Mutating a minibinder against a LAGLIDADG homing endonuclease protein

The target is a homing endonuclease LAGLIDADG domain-containing protein from Parvibaculum sp.

Target sequence: MASLLKTHGVEYDIEKIGTNYGVIRDDFVIVKDIWAYAAGFLDADGYITITKRLEPRAGFVATGGRGKIHCENLHKALGCGVLQTDLKIHKNSKRTQHRLQFYGADDLRKLLKGIQPHLHMKKAQANAVLQLLDLRGSKTNLVKSRRDELYRVVKWENWKDVPEERAKLLKEWKVEEHEVLAWGQRDNEVIRLVDDIHRIERMI

Starting binder: MKKDEKLKLIIERLKGVEDVEAVRLAFMILVDRYGINHEAVLKAFDEGKGDDFTPEELIKLLEEFLKER

Computed backbone of the complex, before any changes:
Amino acid sequence: MASLLKTHGVEYDIEKIGTNYGVIRDDFVIVKDIWAYAAGFLDADGYITITKRLEPRAGFVATGGRGKIHCENLHKALGCGVLQTDLKIHKNSKRTQHRLQFYGADDLRKLLKGIQPHLHMKKAQANAVLQLLDLRGSKTNLVKSRRDELYRVVKWENWKDVPEERAKLLKEWKVEEHEVLAWGQRDNEVIRLVDDIHRIERMI
Amino acid sequence: MKKDEKLKLIIERLKGVEDVEAVRLAFMILVDRYGINHEAVLKAFDEGKGDDFTPEELIKLLEEFLKER
Repeated sequence: MASLLKTHGVEYDIEKIGTNYGVIRDDFVIVKDIWAYAAGFLDADGYITITKRLEPRAGFVATGGRGKIHCENLHKALGCGVLQTDLKIHKNSKRTQHRLQFYGADDLRKLLKGIQPHLHMKKAQANAVLQLLDLRGSKTNLVKSRRDELYRVVKWENWKDVPEERAKLLKEWKVEEHEVLAWGQRDNEVIRLVDDIHRIERMI
Repeated sequence: MKKDEKLKLIIERLKGVEDVEAVRLAFMILVDRYGINHEAVLKAFDEGKGDDFTPEELIKLLEEFLKER
């Protein structure tokens, strides 16, 4: 099955590789599980966030020529997301920053459902965004309150290494840490239920 | 599969869920997606009184909506 993948520069028969394999060109990297690879990349150099307007975002960030190649190859392998290159200005230098960004509901769902089982550092954030995406468009205060809880979970987890900022969040929100953790802990059952609802809705 | 048949399957899926808050969130998602208009129930949820409804009561409201269609 992998014999066609042993040689550099040789075109690959994607149909023989299957849906879980990806080929990362440049140094001819063969990836057995593209979702596990993407999860590792996102944990190390990516982000999952929700804006103050409750708009979820996720993406991969890399610099330099190899960073560009990794983002491009990942984009091709995943089939979704938007590539962007920016010249990042820092104090005494300029450098190119490359991103594979996800901001549409369909793209975010595809990414986050694929990588969530493999995430280690950002799993809580991914779960929160998946729930948020399924609550979009609702006008009730209960759902709006849950969306705010999910925003706070993502913000809390993104500050996990900065105790001073977490303390400020608790004061701002007028809550205890255990309440924030509780908001995050119910996400597995909610995600499973919503996934089942979506599966039923897609039945032919 | 018809929209009503899908809602029936979703209602059956909800009957096994013990997490009350998960059922409440699912109910509100379904209200939006299926155009369910139980104004008194929705007002209670907006006023923070959603705890007055058990999961079984919410499921029965969905069943009543399906039956009336």

All structures and binding outcomes here are computed predictions, not measurements.

What happens if the binder's isoleucine 29, in helix 2, changes to tyrosine, along with leucine 42, in helix 3, to aspartate?

Prediction: The pair is computed to be favorable and becomes the current lead. Ile29 rests against the target's Leu135, whereas Tyr29 reaches Asp134, Ile197 and His198 and hydrogen bonds to Glu201. Leu42 has no lasting partner, but Asp42 meets the target's Thr140 and Asn141, hydrogen bonding to the latter's backbone. Both new polar groups find partners, so either mutation could be responsible.

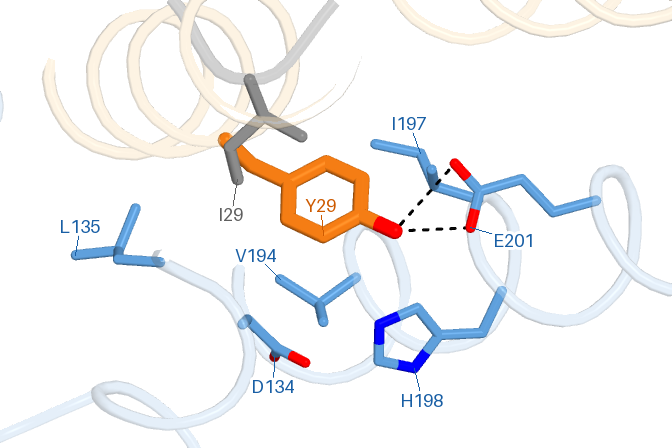
Isoleucine 29 (gray) to tyrosine (orange), with target residues in blue, including Asp134, Leu135, Ile197, His198 and Glu201. The close-ups each come from a single predicted structure, whose polar contacts are dashed; a bond that most other predictions lack is treated as absent in the text.

What about lysine 6 to leucine in helix 1, together with aspartate 32 to tyrosine in helix 2?

Prediction: Predicted binding is sharply reduced, and the candidate cannot be placed reliably on the target. In the current lead, Lys6 hydrogen bonds to the target's backbone at Glu201 and Met203, and Asp32 does so at Arg136, Gly137 and Ser138. Losing these polar anchors is a likely cause, though their effects cannot be separated.

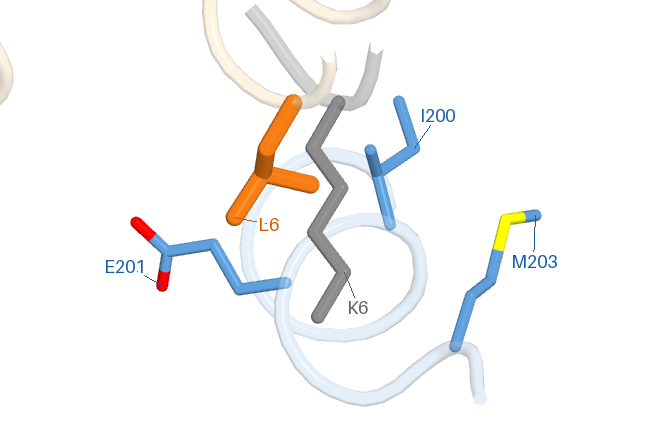
Lysine 6 to leucine, overlaid on the earlier pose beside the target's Ile200, Glu201 and Met203.

How does phenylalanine 27 to tyrosine, in helix 2, fare?

Prediction: This mutation is computed to be unfavorable. Phe27 lies against the target's Leu142, while Tyr27 keeps no stable contact. The binder shifts, and its Leu25 parts from the target's Val190. The added hydroxyl may be too bulky or too polar for this spot.

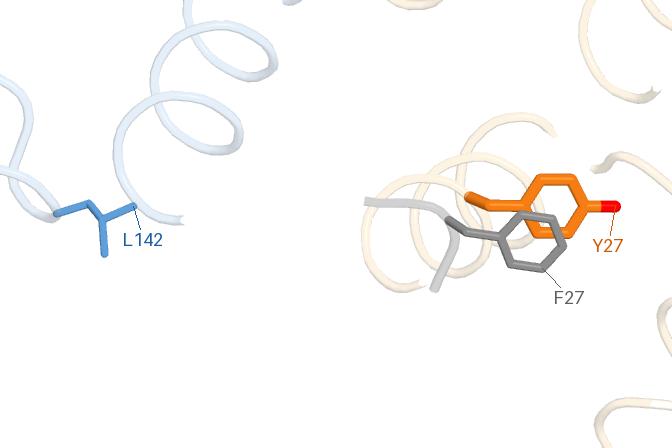
Phenylalanine 27 to tyrosine, with the target's Leu142.

What does a charge reversal in helix 2, arginine 33 to aspartate, do?

Prediction: Predicted binding is reduced. Arg33 forms a salt bridge with the target's Glu201, although it also sits near the target's positive Arg136. Asp33 gives up the bridge and puts a negative charge beside Glu201. Complementing the glutamate appears to matter more than avoiding the arginine.

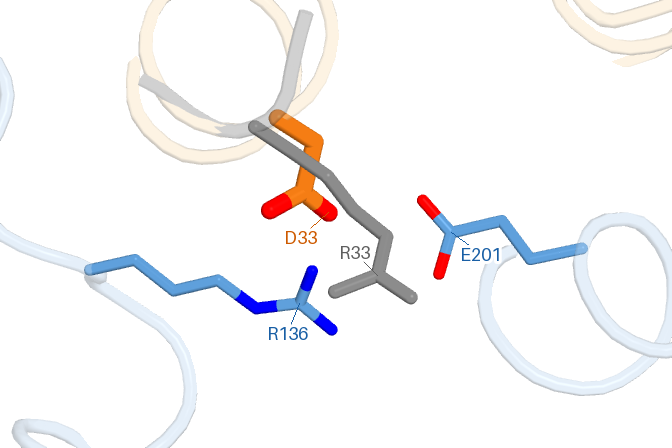
Arginine 33 to aspartate, with the target's Arg136 and Glu201.

What comes of changing methionine 28 to valine, also in helix 2?

Prediction: Predicted binding is greatly improved, making this candidate the current lead. Val28 keeps methionine's contacts with the target's Leu142 and Arg146 and adds Val143, which the binder's Asp32 now touches too. A compact, branched side chain may let the helix settle more snugly against this hydrophobic patch than a long, flexible one does.

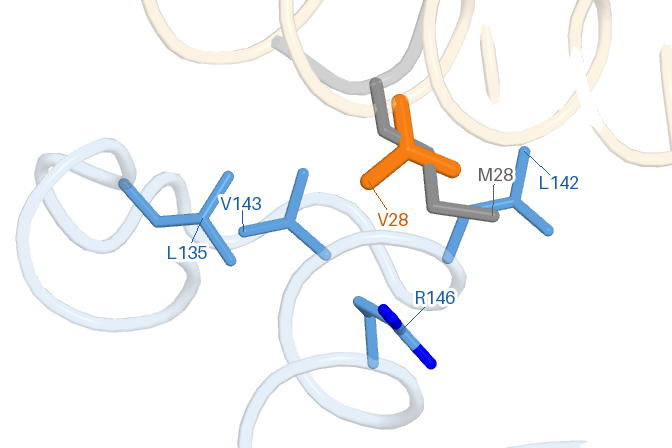
Methionine 28 to valine, with the target's Leu135, Leu142, Val143 and Arg146.

In helix 3, what is the effect of phenylalanine 45 to leucine?

Prediction: The change is computed to be strongly unfavorable. Both side chains touch the target's Leu142, so the contacts alone do not explain the loss. Perhaps the broad aromatic ring covers that leucine more fully or supports the binder's own fold.

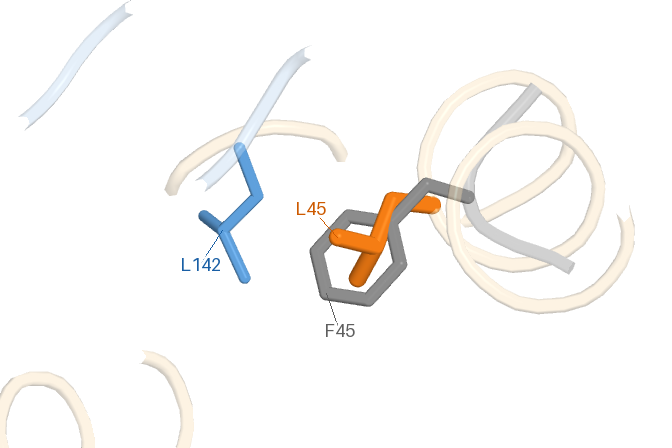
Phenylalanine 45 to leucine, beside the target's Leu142.

How about alanine 22 to leucine, early in helix 2?

Prediction: Predicted binding is improved, and the mutation joins the current lead. Ala22 reaches only the target's Val190, while Leu22 also spans Glu189 and Leu193. Nearby, the binder's Asp19 gains a salt bridge with the target's Arg186, though Tyr29 loses its hydrogen bond to the target's Glu201. The larger side chain probably buries more of the target helix's nonpolar face.

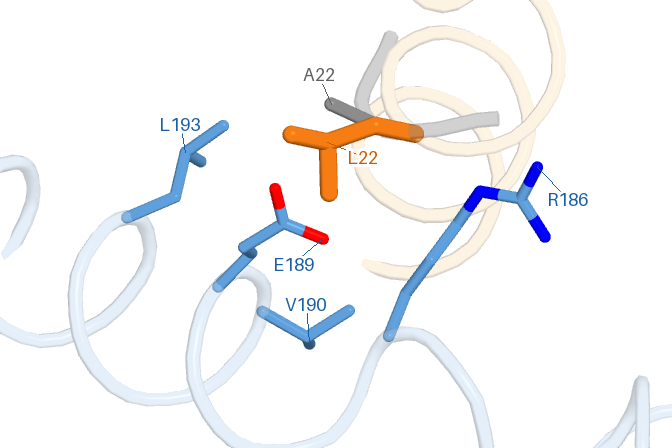
Alanine 22 to leucine, with the target's Arg186, Glu189, Val190 and Leu193.

What if isoleucine 10 to tyrosine, in helix 1, is combined with valine 28 to glutamate in helix 2?

Prediction: Together they are computed to be highly unfavorable, and no dependable binding arrangement emerges. In the current lead, Ile10 sits against the target's Ile197 and Ile200, and Val28 against Leu142, Val143 and Arg146. A bulky ring at the first site or a charge at the second could disrupt nonpolar packing, but this candidate cannot tell us which.

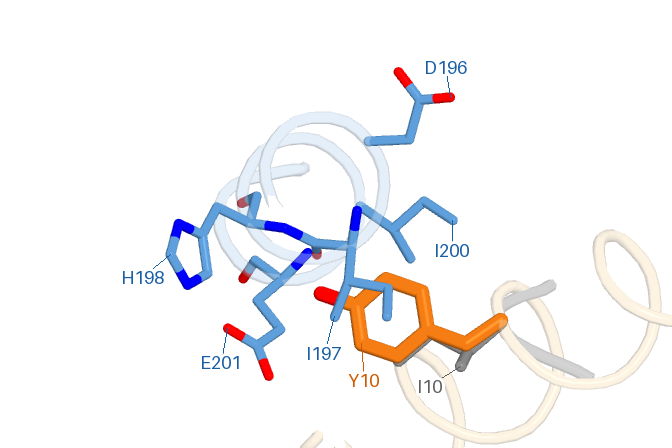
Isoleucine 10 to tyrosine, overlaid on the earlier pose near the target's Asp196, Ile197, His198, Ile200 and Glu201.

How does helix 2 respond to phenylalanine 27 to tryptophan plus valine 31 to alanine?

Prediction: Predicted binding is greatly reduced. Trp27 loses phenylalanine's contact with the target's Leu142, Ala31 loses valine's faint touch on the target's Val143, and the binder moves. The lost Leu142 contact echoes the tyrosine candidate and suggests that position 27 has little room for larger rings, although Ala31 may share the blame.

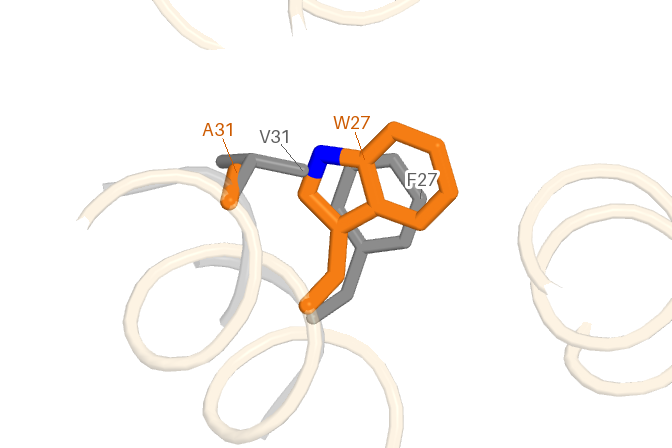
Phenylalanine 27 to tryptophan and valine 31 to alanine, with the earlier binder overlaid on the new pose.

What follows from glutamate 21 to aspartate, near the start of helix 2?

Prediction: Predicted binding is essentially unchanged, so the current lead keeps Glu21. Both residues lie against the target's Arg186, and Asp21 adds a salt bridge to it. That may be worth little because the binder's Asp19 already pairs with the same arginine.

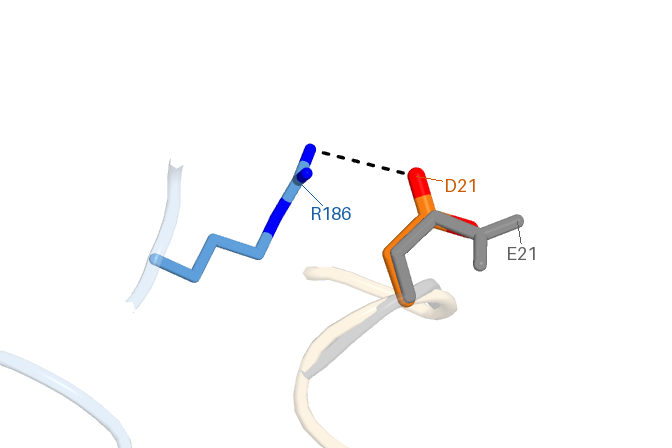
Glutamate 21 to aspartate, beside the target's Arg186.

And alanine 26 to glutamine, in the middle of helix 2?

Prediction: This candidate is computed to be markedly unfavorable. Gln26 keeps alanine's contact with the target's Leu193 and extends to Ile197, but the binder's Asp19 and Glu21 no longer nestle against the target's Arg186. A long polar side chain probably fits poorly on this hydrophobic surface, despite touching more of it.

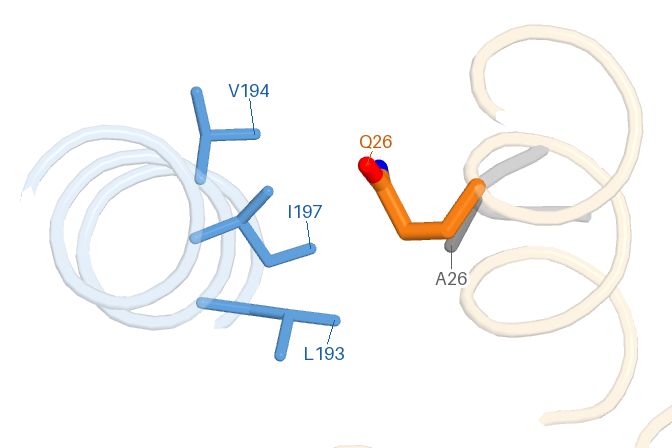
Alanine 26 to glutamine, with the target's Leu193, Val194 and Ile197.

What does leucine 14 to lysine do in helix 1?

Prediction: Predicted binding is severely reduced, leaving the binder's placement uncertain. Leu14 helps cover the target's Leu193 in the current lead. Lysine would bring a charge to that nonpolar contact, and the cost of shielding it from water is a plausible explanation.

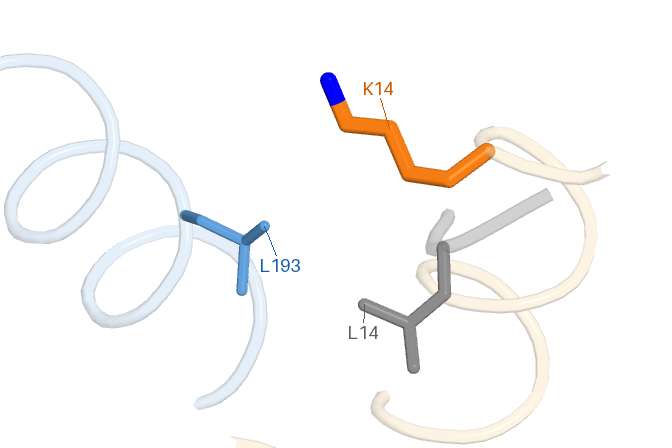
Leucine 14 to lysine, overlaid on the earlier pose beside the target's Leu193.

How does isoleucine 36 to valine, in the loop between helices 2 and 3, turn out?

Prediction: Predicted binding stays about the same, and Ile36 is retained. Either side chain only grazes the target's Thr140, which may be why trimming a carbon matters little. The binder's Asp32 loses some packing with the target's Ser138, at no evident cost.

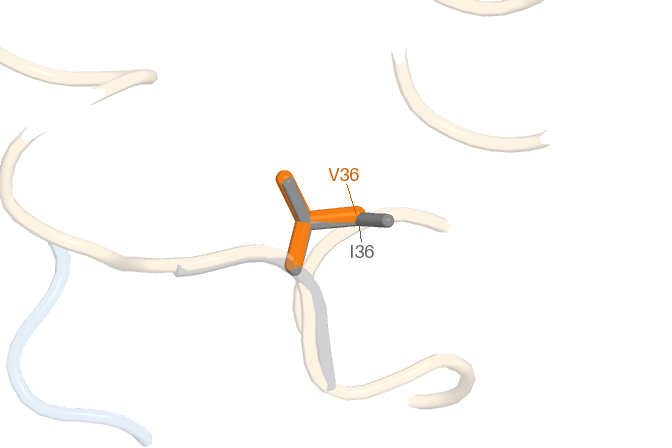
Isoleucine 36 to valine, in close-up.

What does isoleucine 10 to tyrosine do on its own?

Prediction: Alone, it is computed to be strongly unfavorable. Tyr10 keeps the contacts with the target's Ile197 and Ile200, adds Leu193 and Asp196, and hydrogen bonds to the Leu193 backbone. However, the binder's Arg13 and Leu14 lose their packing against Asp196 and Leu193, respectively. The ring seems to displace its own neighbors. This could also account for the earlier paired result, leaving the effect of Glu28 unresolved.

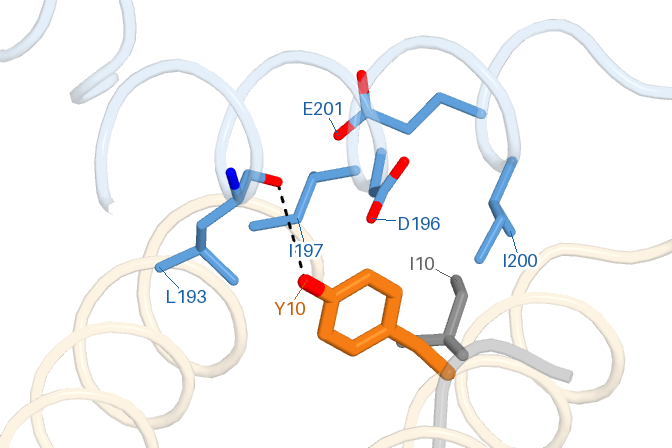
Isoleucine 10 to tyrosine, with the target's Leu193, Asp196, Ile197, Ile200 and Glu201.

What happens with alanine 26 to serine in helix 2?

Prediction: The mutation is computed to be roughly neutral and is not carried forward. Ser26 touches the target's Leu193 just as alanine does, and the binder's Arg33 gains a hydrogen bond to the target's His198. Set beside glutamine, this suggests that size matters more here than a little polarity.

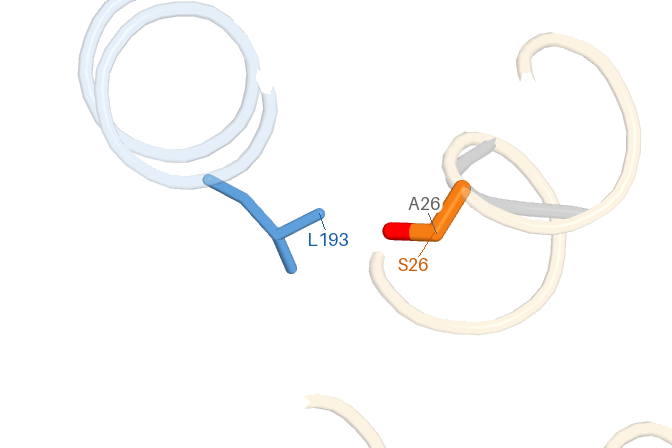
Alanine 26 to serine, beside the target's Leu193.

The best design overall combines alanine 22 to leucine, methionine 28 to valine, isoleucine 29 to tyrosine and leucine 42 to aspartate. Its predicted binding is greatly improved over the start, and its interface is modelled with confidence.

Final binder: MKKDEKLKLIIERLKGVEDVELVRLAFVYLVDRYGINHEAVDKAFDEGKGDDFTPEELIKLLEEFLKER

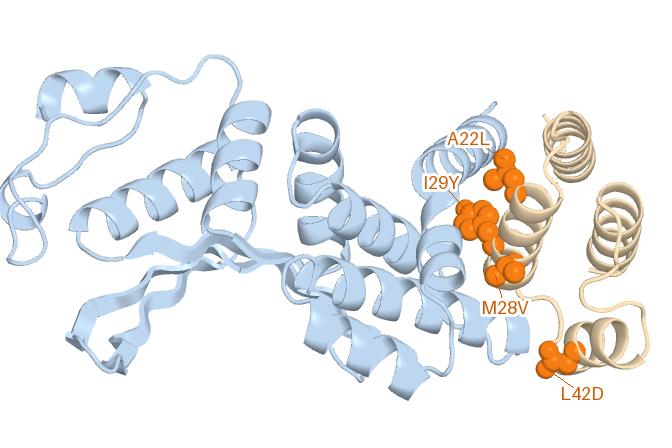
The final complex, with the target pale blue, the binder pale orange and the mutated side chains as orange spheres.

Against this target, the predictions favor closely fitted hydrophobic side chains on two surfaces. Along the target helix bearing Val190, Leu193, Ile197 and Ile200, they favor the binder's aliphatic Ile10, Leu14 and Leu22, with a small alanine or serine at position 26. Around the target's Leu142 and Val143, they favor a compact valine at binder position 28 and phenylalanines at 27 and 45.

Polar contacts frame these surfaces. The favored design uses Lys6, Asp32 and Asp42 to hydrogen bond to the target's backbone and Tyr29 to bond with its His198, though these positions are tested only in pairs. Arg33 supplies a positive charge opposite the target's Glu201.

The predictions argue against larger rings at binder positions 10 and 27, a charge at 14, a long polar side chain at 26, an acid at 33 and leucine in place of the ring at 45. An added contact is not enough in itself: the modelled gains seem to depend on side chains that fit without crowding out their neighbors.